The binder covers a patch of an AraC-type arabinose-binding/dimerisation domain from Streptosporangiaceae, made up of a histidine-containing strand, the loops on either side, neighbouring strands and an arginine-rich stretch near the N-terminus. Every structure and effect on binding described here comes from a model's predictions, not from measurement.

Target: MTVVRAGSRWRDHRPAWSDLTAAGIFRMPAAGGHFDRHHHDCAEYWLIINGQATVWSGGHTYHVGPGDLLCTPTGDEHDILAVHSPLLGFFFEGPLPPGGRPGHLHTSPEQAAGHAVPLLPLPTDFTGSHHLA

Starting binder: MKKKYRFSEEVLDFVRDVVRSLEKKGYDIDYVELEVFKAEDWAIGEFDFDDVVVVVMYFYDKNGKFVIANLELFDKEAVQ

Predicted structure:
């Protein structure tokens, strides 16, 4: 059994029996940040630990909050369009197929350059979770 | 003129692996362009932001056509 500590790089500490390509914590402050719309050669999952955001996955926009799991299949683009509070999440990436590339993949240089993520008011019709149960 | 960097063998091996993957898919890769960002400017986890840099790699074919970009995190010591 293995515990991977917060702040550790998954590729340096991955248990030999695990088939996850990557796992870790991600953050975005309320002032916004920088994010690049991208896809992976594996599935990616975002578990929201704290905060609310409006995100993009596979051609659709979603409201996400604490306890929500965003599931993005291989090849589908995902993005953070806005934060409504400081965002803290944990991500997991499934197995890479043979010939699959790790990391963020972009079909245009403009996507690779990324974009600013604005702070916007929480939508009045917000459908994401407000707090962990 | 773009900022000049020295890249470790870890970064160069990553680039070579991407080229091999693309060539197996039938692309004829001619050159790669690399760009480095501070991790604190991105919504990226796994590490303390002081320990890593973001490297974006842009791959072009022999006709100068963009094929794909790949972004990955590396230790800050891997880029100088």

Initially, the binder's third strand pairs with target His104 and His106, its first helix lies against target Arg101 and Pro102, and a loop reaches target Ile25 and His34. Each mutant is made from the best design so far and compared with it.

### Mutant 1: N70A/L71V

In the binder's third strand, Asn70 hydrogen-bonds to the backbone of target Pro102 and His104, while Leu71 pairs backbone to backbone with that histidine. These mutations are expected to reduce affinity. Val71 still packs against target His104 and His106, but both positions lose their hydrogen bonds, which probably loosens the pairing.

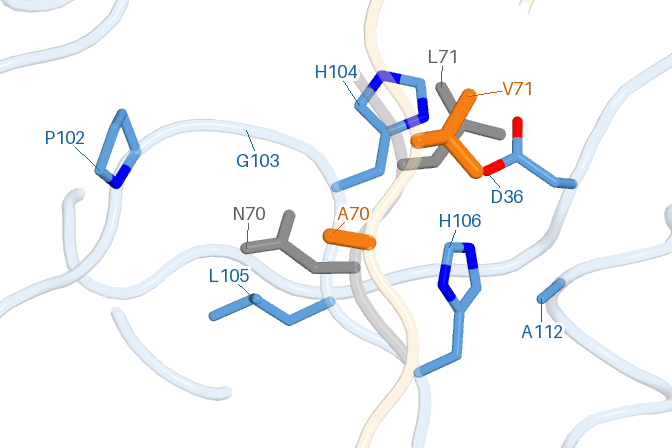
N70A/L71V near target Pro102, His104 and His106, with old side chains gray, new ones orange and target residues blue. Dashes in these pictures mark polar contacts in a single prediction; the discussion ignores those that don't recur across predictions.

### Mutant 2: F74W

Binder Phe74, further along that strand, only grazes target Arg9 and Arg11. With tryptophan, the modelled interface deteriorates sharply. Trp74 still brushes Arg11, and binder Glu72 gains a hydrogen bond to the backbone of target Gly103, so the contacts leave the loss unexplained.

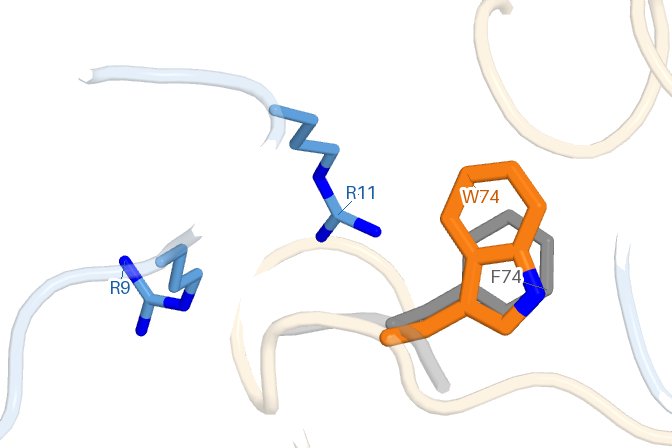
F74W beside target Arg9 and Arg11.

### Mutant 3: G45Y

Gly45 in the binder's loop lightly touches target Ile25, Phe26 and Phe91. Tyrosine is expected to reduce affinity greatly. The model cannot place the binder reliably, perhaps because the rigid ring has no room.

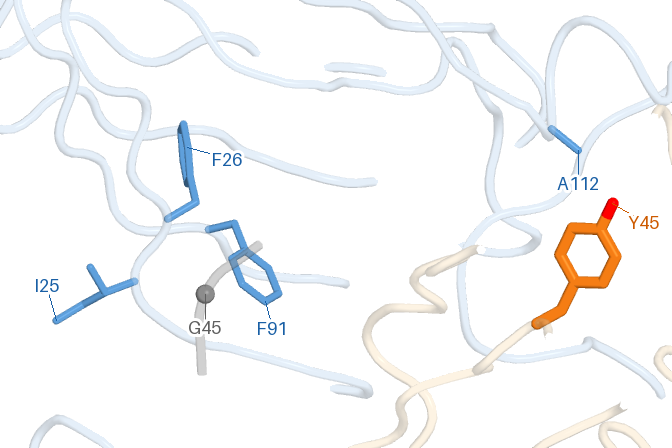
G45Y laid onto the earlier design's pose, near target Ile25, Phe26 and Phe91.

### Mutant 4: F14K/A69I

Binder Phe14, in the first helix, rests on target Pro102; binder Ala69 pairs with and packs against target His106. The modelled interface deteriorates badly, leaving no dependable binding mode. Lost aromatic packing or crowding by the branched isoleucine could be responsible.

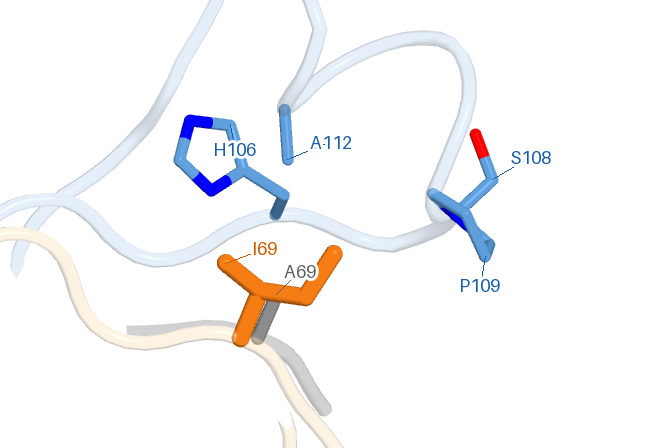
A69I near target His106, Pro109 and Ala112.

### Mutant 5: S21G/N70T/F74R

Binder Ser21 and Asn70 hydrogen-bond to the target backbone, at Gly99 and at Pro102 and His104 respectively, while binder Phe74 skims target Arg9 and Arg11. A large reduction in affinity is expected, and the pose becomes uncertain. Removing a hydroxyl, replacing the amide and adding positive charge near arginines may all contribute.

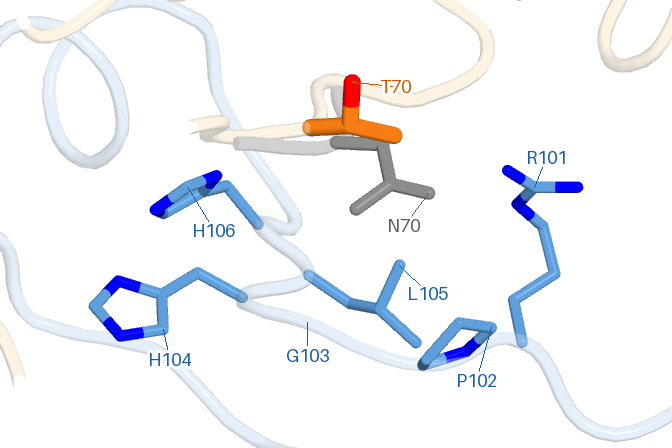
N70T beside target Pro102, His104 and Leu105.

### Mutant 6: F47N/N70Y

The binder's loop residue Phe47 lies across target Gly7, Ser8 and Arg9, and its Asn70 bonds to the target backbone. Here the modelled interface deteriorates. Asn47 reaches only Gly7, and Tyr70 packs against target Arg101 and Leu105 without the hydrogen bonds. The binder's helix also loses contact with target Pro102 and Gly99, suggesting that it shifts.

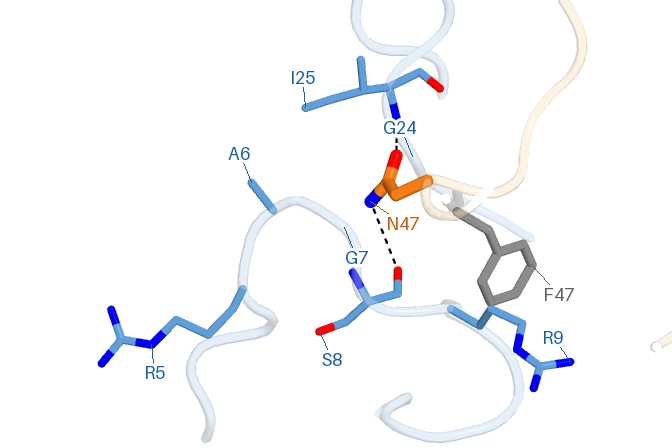
F47N next to target Gly7, Ser8 and Arg9.

### Mutant 7: F66M

Binder Phe66, in the loop before the third strand, covers target Thr107, Ser108 and Pro109. Methionine is expected to reduce affinity severely. No reliable pose emerges, so this surface may need a flat ring, a common partner for proline.

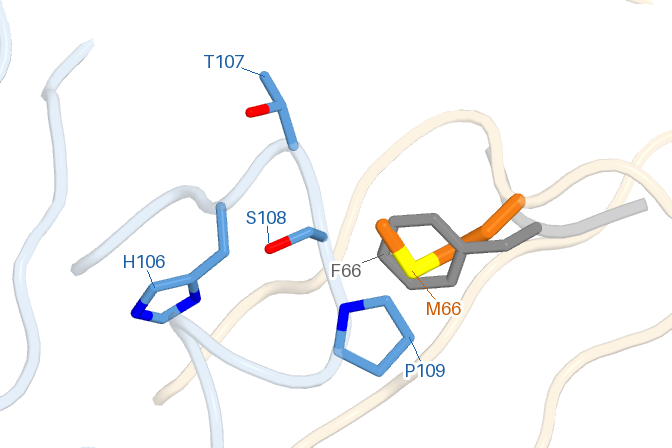
F66M against target Thr107, Ser108 and Pro109.

### Mutant 8: E72Q

Glu72 in the binder's third strand sits at the edge of target Arg11, Pro102 and Gly103. The modelled interface improves, and E72Q is carried forward. Gln72 makes only light contact, but binder Asp75 gains a salt bridge to target Arg11. Removing a competing negative charge may free that arginine.

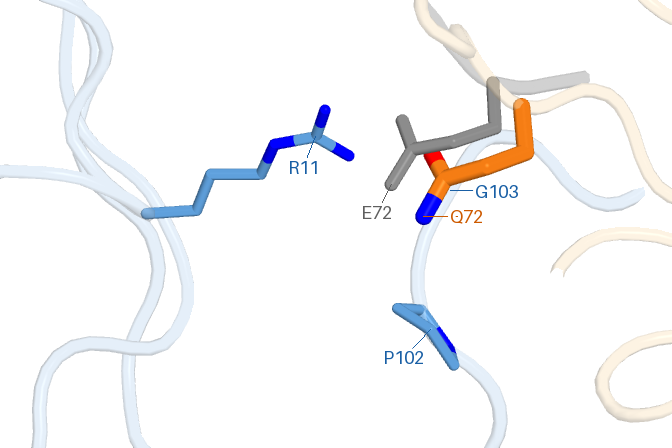
E72Q near target Arg11, Pro102 and Gly103.

### Mutant 9: I68E

Binder Ile68, also in the third strand, makes hydrophobic contact with target Leu105. Glutamate is expected to reduce affinity substantially. It forms a salt bridge with target Arg101, but binder Lys25 now lies near that like charge, and binder Asn70 and Leu71 lose contacts along the target strand. In this background, the bridge apparently cannot repay the disturbance.

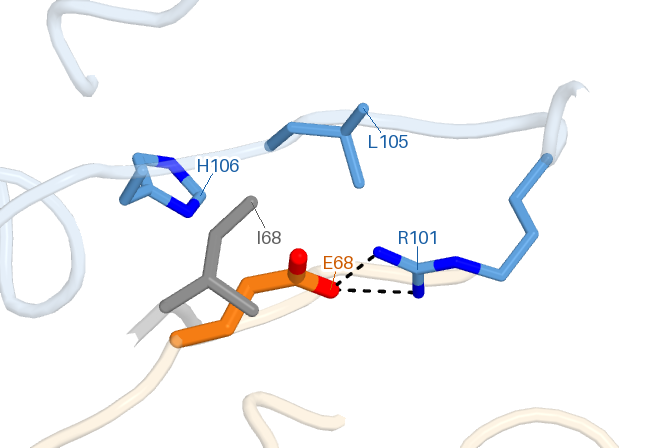
I68E near target Arg101 and Leu105.

### Mutant 10: W42Y/F47Q

In the best design so far, the binder's loop has Trp42 against target Asp36, while Phe47 has no consistent partner. The pair is expected to enhance affinity and is kept. Tyr42 packs against target His34 and Asp36 and hydrogen-bonds to the backbone of target Ala112; Gln47 finds no stable contact. The new hydroxyl is a plausible cause, though neither mutation is tested alone.

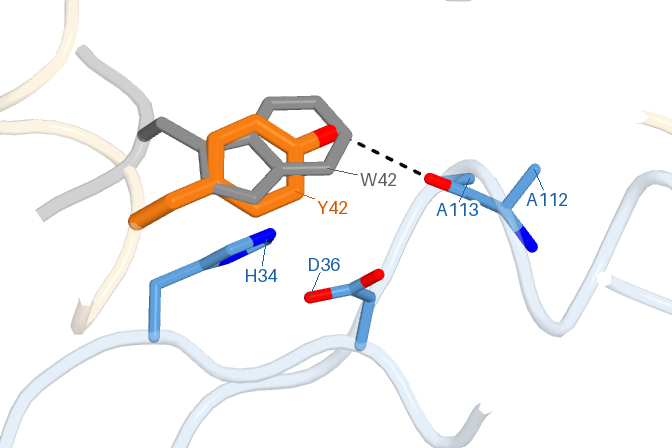
W42Y among target His34, Asp36 and Ala112.

### Mutant 11: I68E

With the updated loop, binder Ile68 still leans on target Leu105. The modelled interface deteriorates markedly on substitution. Glu68 again bridges to target Arg101 with binder Lys25 nearby, while binder Val18 loses that arginine and binder Asn70 loses its bond to target His104. These neighbouring losses probably outweigh the bridge.

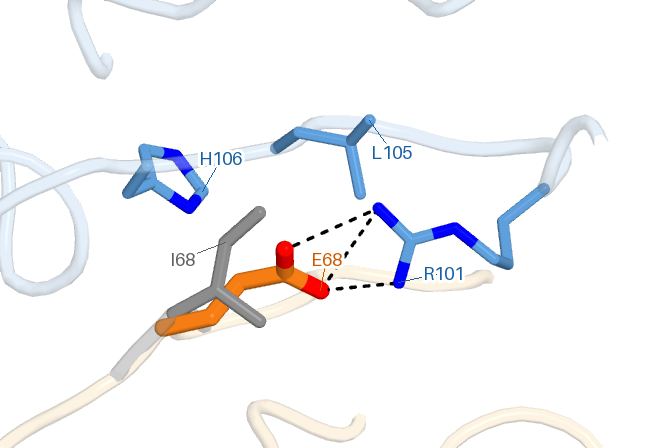
I68E with target Arg101, Leu105 and His106.

### Mutant 12: A69Q

Binder Ala69 sits against target His106, their backbones hydrogen-bonded. Expected affinity is greatly reduced with glutamine, and the model finds no convincing placement. This single mutation suggests there is room for little more than a methyl group.

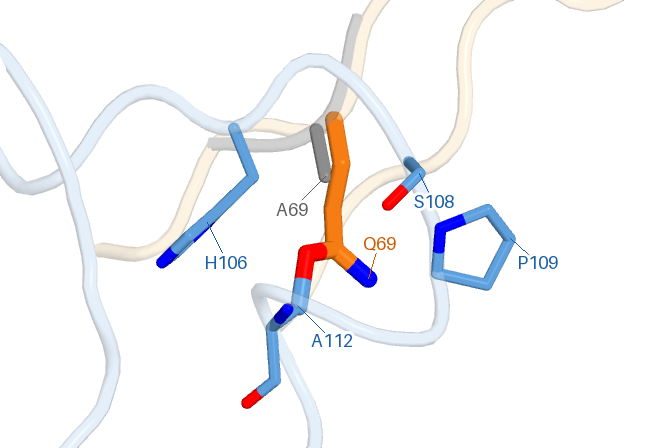
A69Q near target His106, Ser108 and Pro109.

### Mutant 13: D41R/I44V/V52S

The binder's loop residues Asp41 and Ile44 graze target His34 and Ile25 respectively, and its second-strand Val52 packs against target Arg9. The modelled interface improves, so all three mutations stay. The Arg41 backbone bonds to His34, Val44 brushes target Phe91 and His104, and Ser52 hydrogen-bonds to Arg9. Binder Glu46 also pairs with target Ile25, and binder Gln47 settles on target Gly7 and Ser8. A better-seated loop may outweigh losses such as the salt bridge from binder Glu10 to target Arg11.

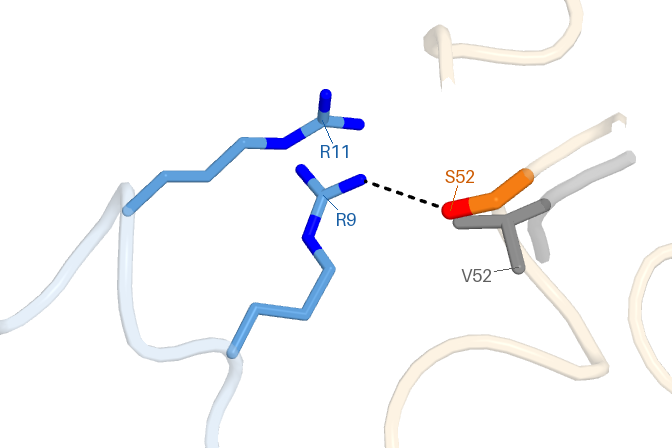
V52S beside target Arg9 and Arg11.

### Mutant 14: G45Q

Binder Gly45 now lies just within reach of target Ile25 and Phe91. Glutamine leaves predicted affinity essentially unchanged and is not kept. It contacts target Gly24, and binder Asp48 gains a salt bridge to target Arg9, but lost packing by binder Ala43 and Gln47 may cancel these gains.

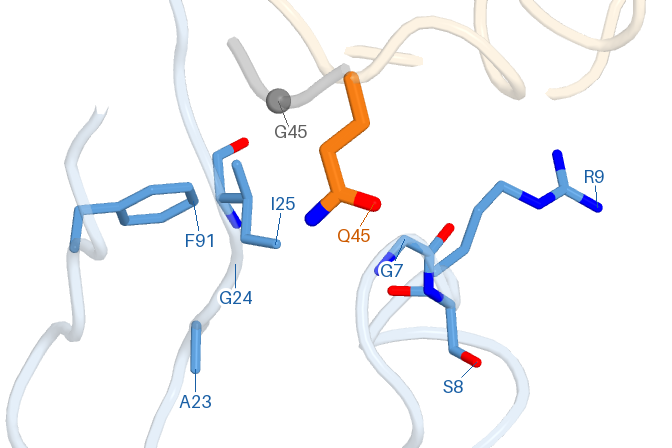
G45Q near target Gly24, Ile25 and Phe91.

### Mutant 15: V18L/Q47F/N70Q

Binder Val18 touches target Arg101, binder Gln47 spans target Gly7 to Arg9 and bonds to the target's Ile25 backbone, and binder Asn70 holds target Pro102 and His104. The modelled interface deteriorates severely, with no trustworthy pose. Phenylalanine cannot replace an amide's hydrogen bond, and the two lengthened side chains may fit poorly.

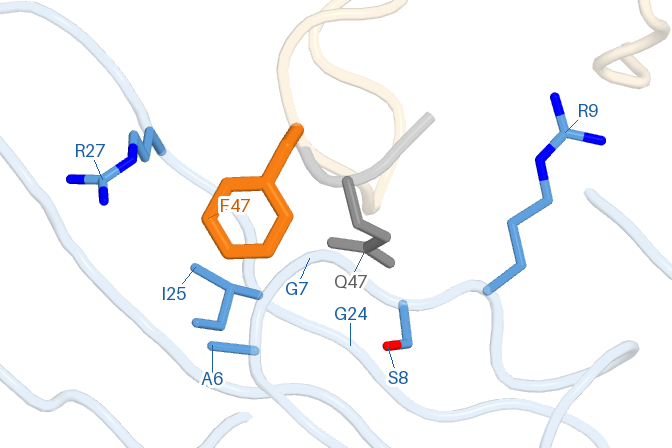
Q47F near target Gly7, Arg9 and Ile25.

### Mutant 16: A69F/Q72M

Binder Ala69 and Gln72 rest against target His106 and Pro102 respectively. Changing both is expected to reduce affinity sharply. The binder's placement becomes unreliable, consistent with crowding at position 69, although methionine may contribute.

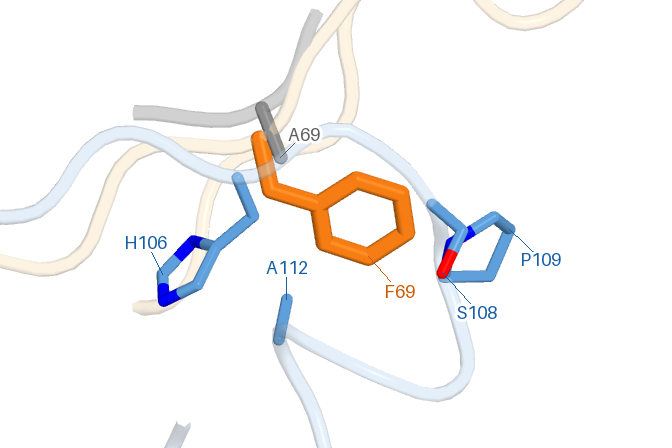
A69F beside target His106, Pro109 and Ala112.

### Mutant 17: D17E/F66M/A69R

On the binder, Asp17 skims target Arg101, Phe66 covers target Thr107 to Pro109, and Ala69 pairs with target His106. The modelled interface deteriorates greatly and no clear pose remains. F66M did this alone earlier, and a bulky Arg69 probably adds to the problem.

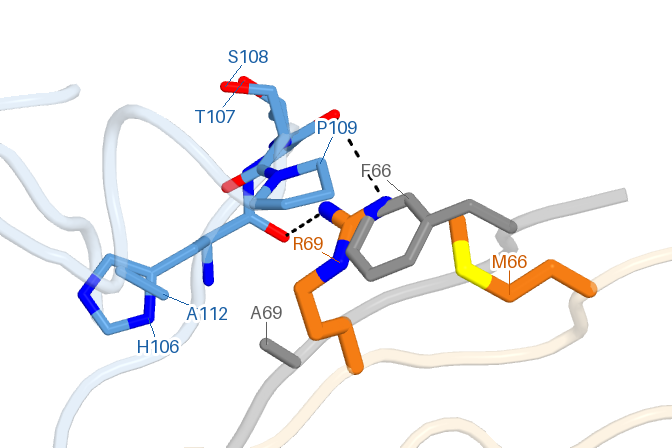
F66M/A69R near target His106, Thr107 and Pro109.

### Mutant 18: L71F/F74H/D75E

Along the binder's third strand, Leu71 contacts target His104 and His106, Phe74 grazes target Arg11, and Asp75 forms salt bridges with target Arg9 and Arg11. Affinity is expected to be much reduced. Phe71 keeps its pairing and His74 remains peripheral, but Glu75 loses both bridges and approaches target Asp12. That repulsion, along with lost hydrogen bonds in the binder's loop, may explain the result.

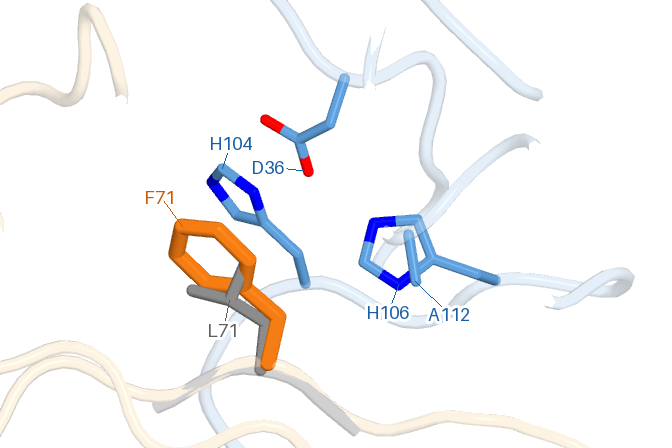
L71F among target Asp36, His104 and His106.

### Mutant 19: F14K/I68E

Binder Phe14 lies on target Arg101 and Pro102, and binder Ile68 on target Leu105. The modelled interface holds about level, and the pair is not adopted. Lys14 has no lasting contact, while Glu68 bridges to Arg101, with binder Ser21 packing there and binder Lys25 close by. Unlike in the earlier I68E mutants, binder Asn70 keeps its bonds, which may explain the tolerance; whether F14K or the newer background allows this is unclear.

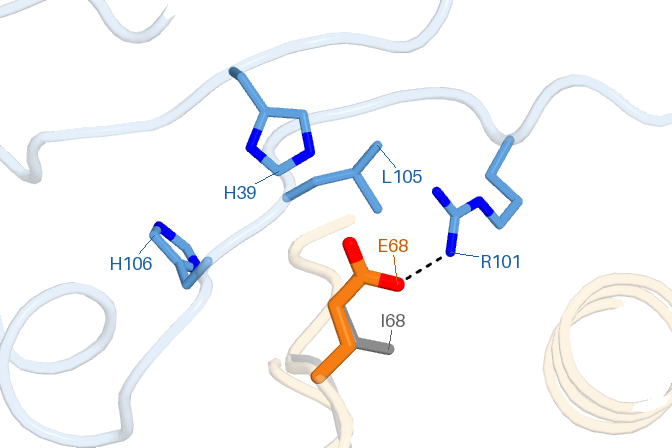
I68E near target His39, Arg101 and Leu105.

### What the predictions favor

The best design overall is mutant 13, carrying D41R/W42Y/I44V/F47Q/V52S/E72Q. Its interface is confidently modelled, and its affinity is expected to be greatly enhanced over the start.

Final binder: MKKKYRFSEEVLDFVRDVVRSLEKKGYDIDYVELEVFKAERYAVGEQDFDDSVVVVMYFYDKNGKFVIANLQLFDKEAVQ

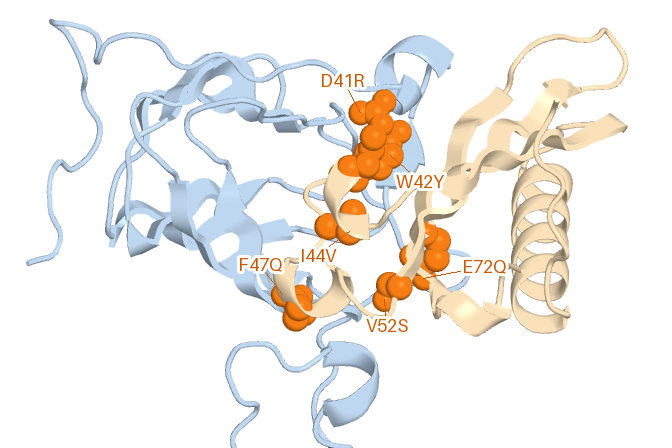
The final complex, with the target pale blue, the binder pale orange and side chains that differ from the start as orange spheres.

The predictions favor a binder strand paired with target His104 to His106, with a small Ala69, a backbone-binding amide at Asn70, and hydrophobic Ile68 and Leu71 alongside. Binder Phe66 supplies a ring for target Pro109, while binder Phe14 and Val18 cover target Arg101 and Pro102.

Around this core, they favor polar binder residues: neutral Gln72, Asp75 for target Arg9 and Arg11, and hydrogen-bonding Tyr42, Gln47 and Ser52, though these last three arrive only in combinations. They disfavor enlarging binder position 69, putting tyrosine at 45 or tryptophan at 74, removing the ring at 66, and gaining a salt bridge at the cost of the strand's hydrogen bonds.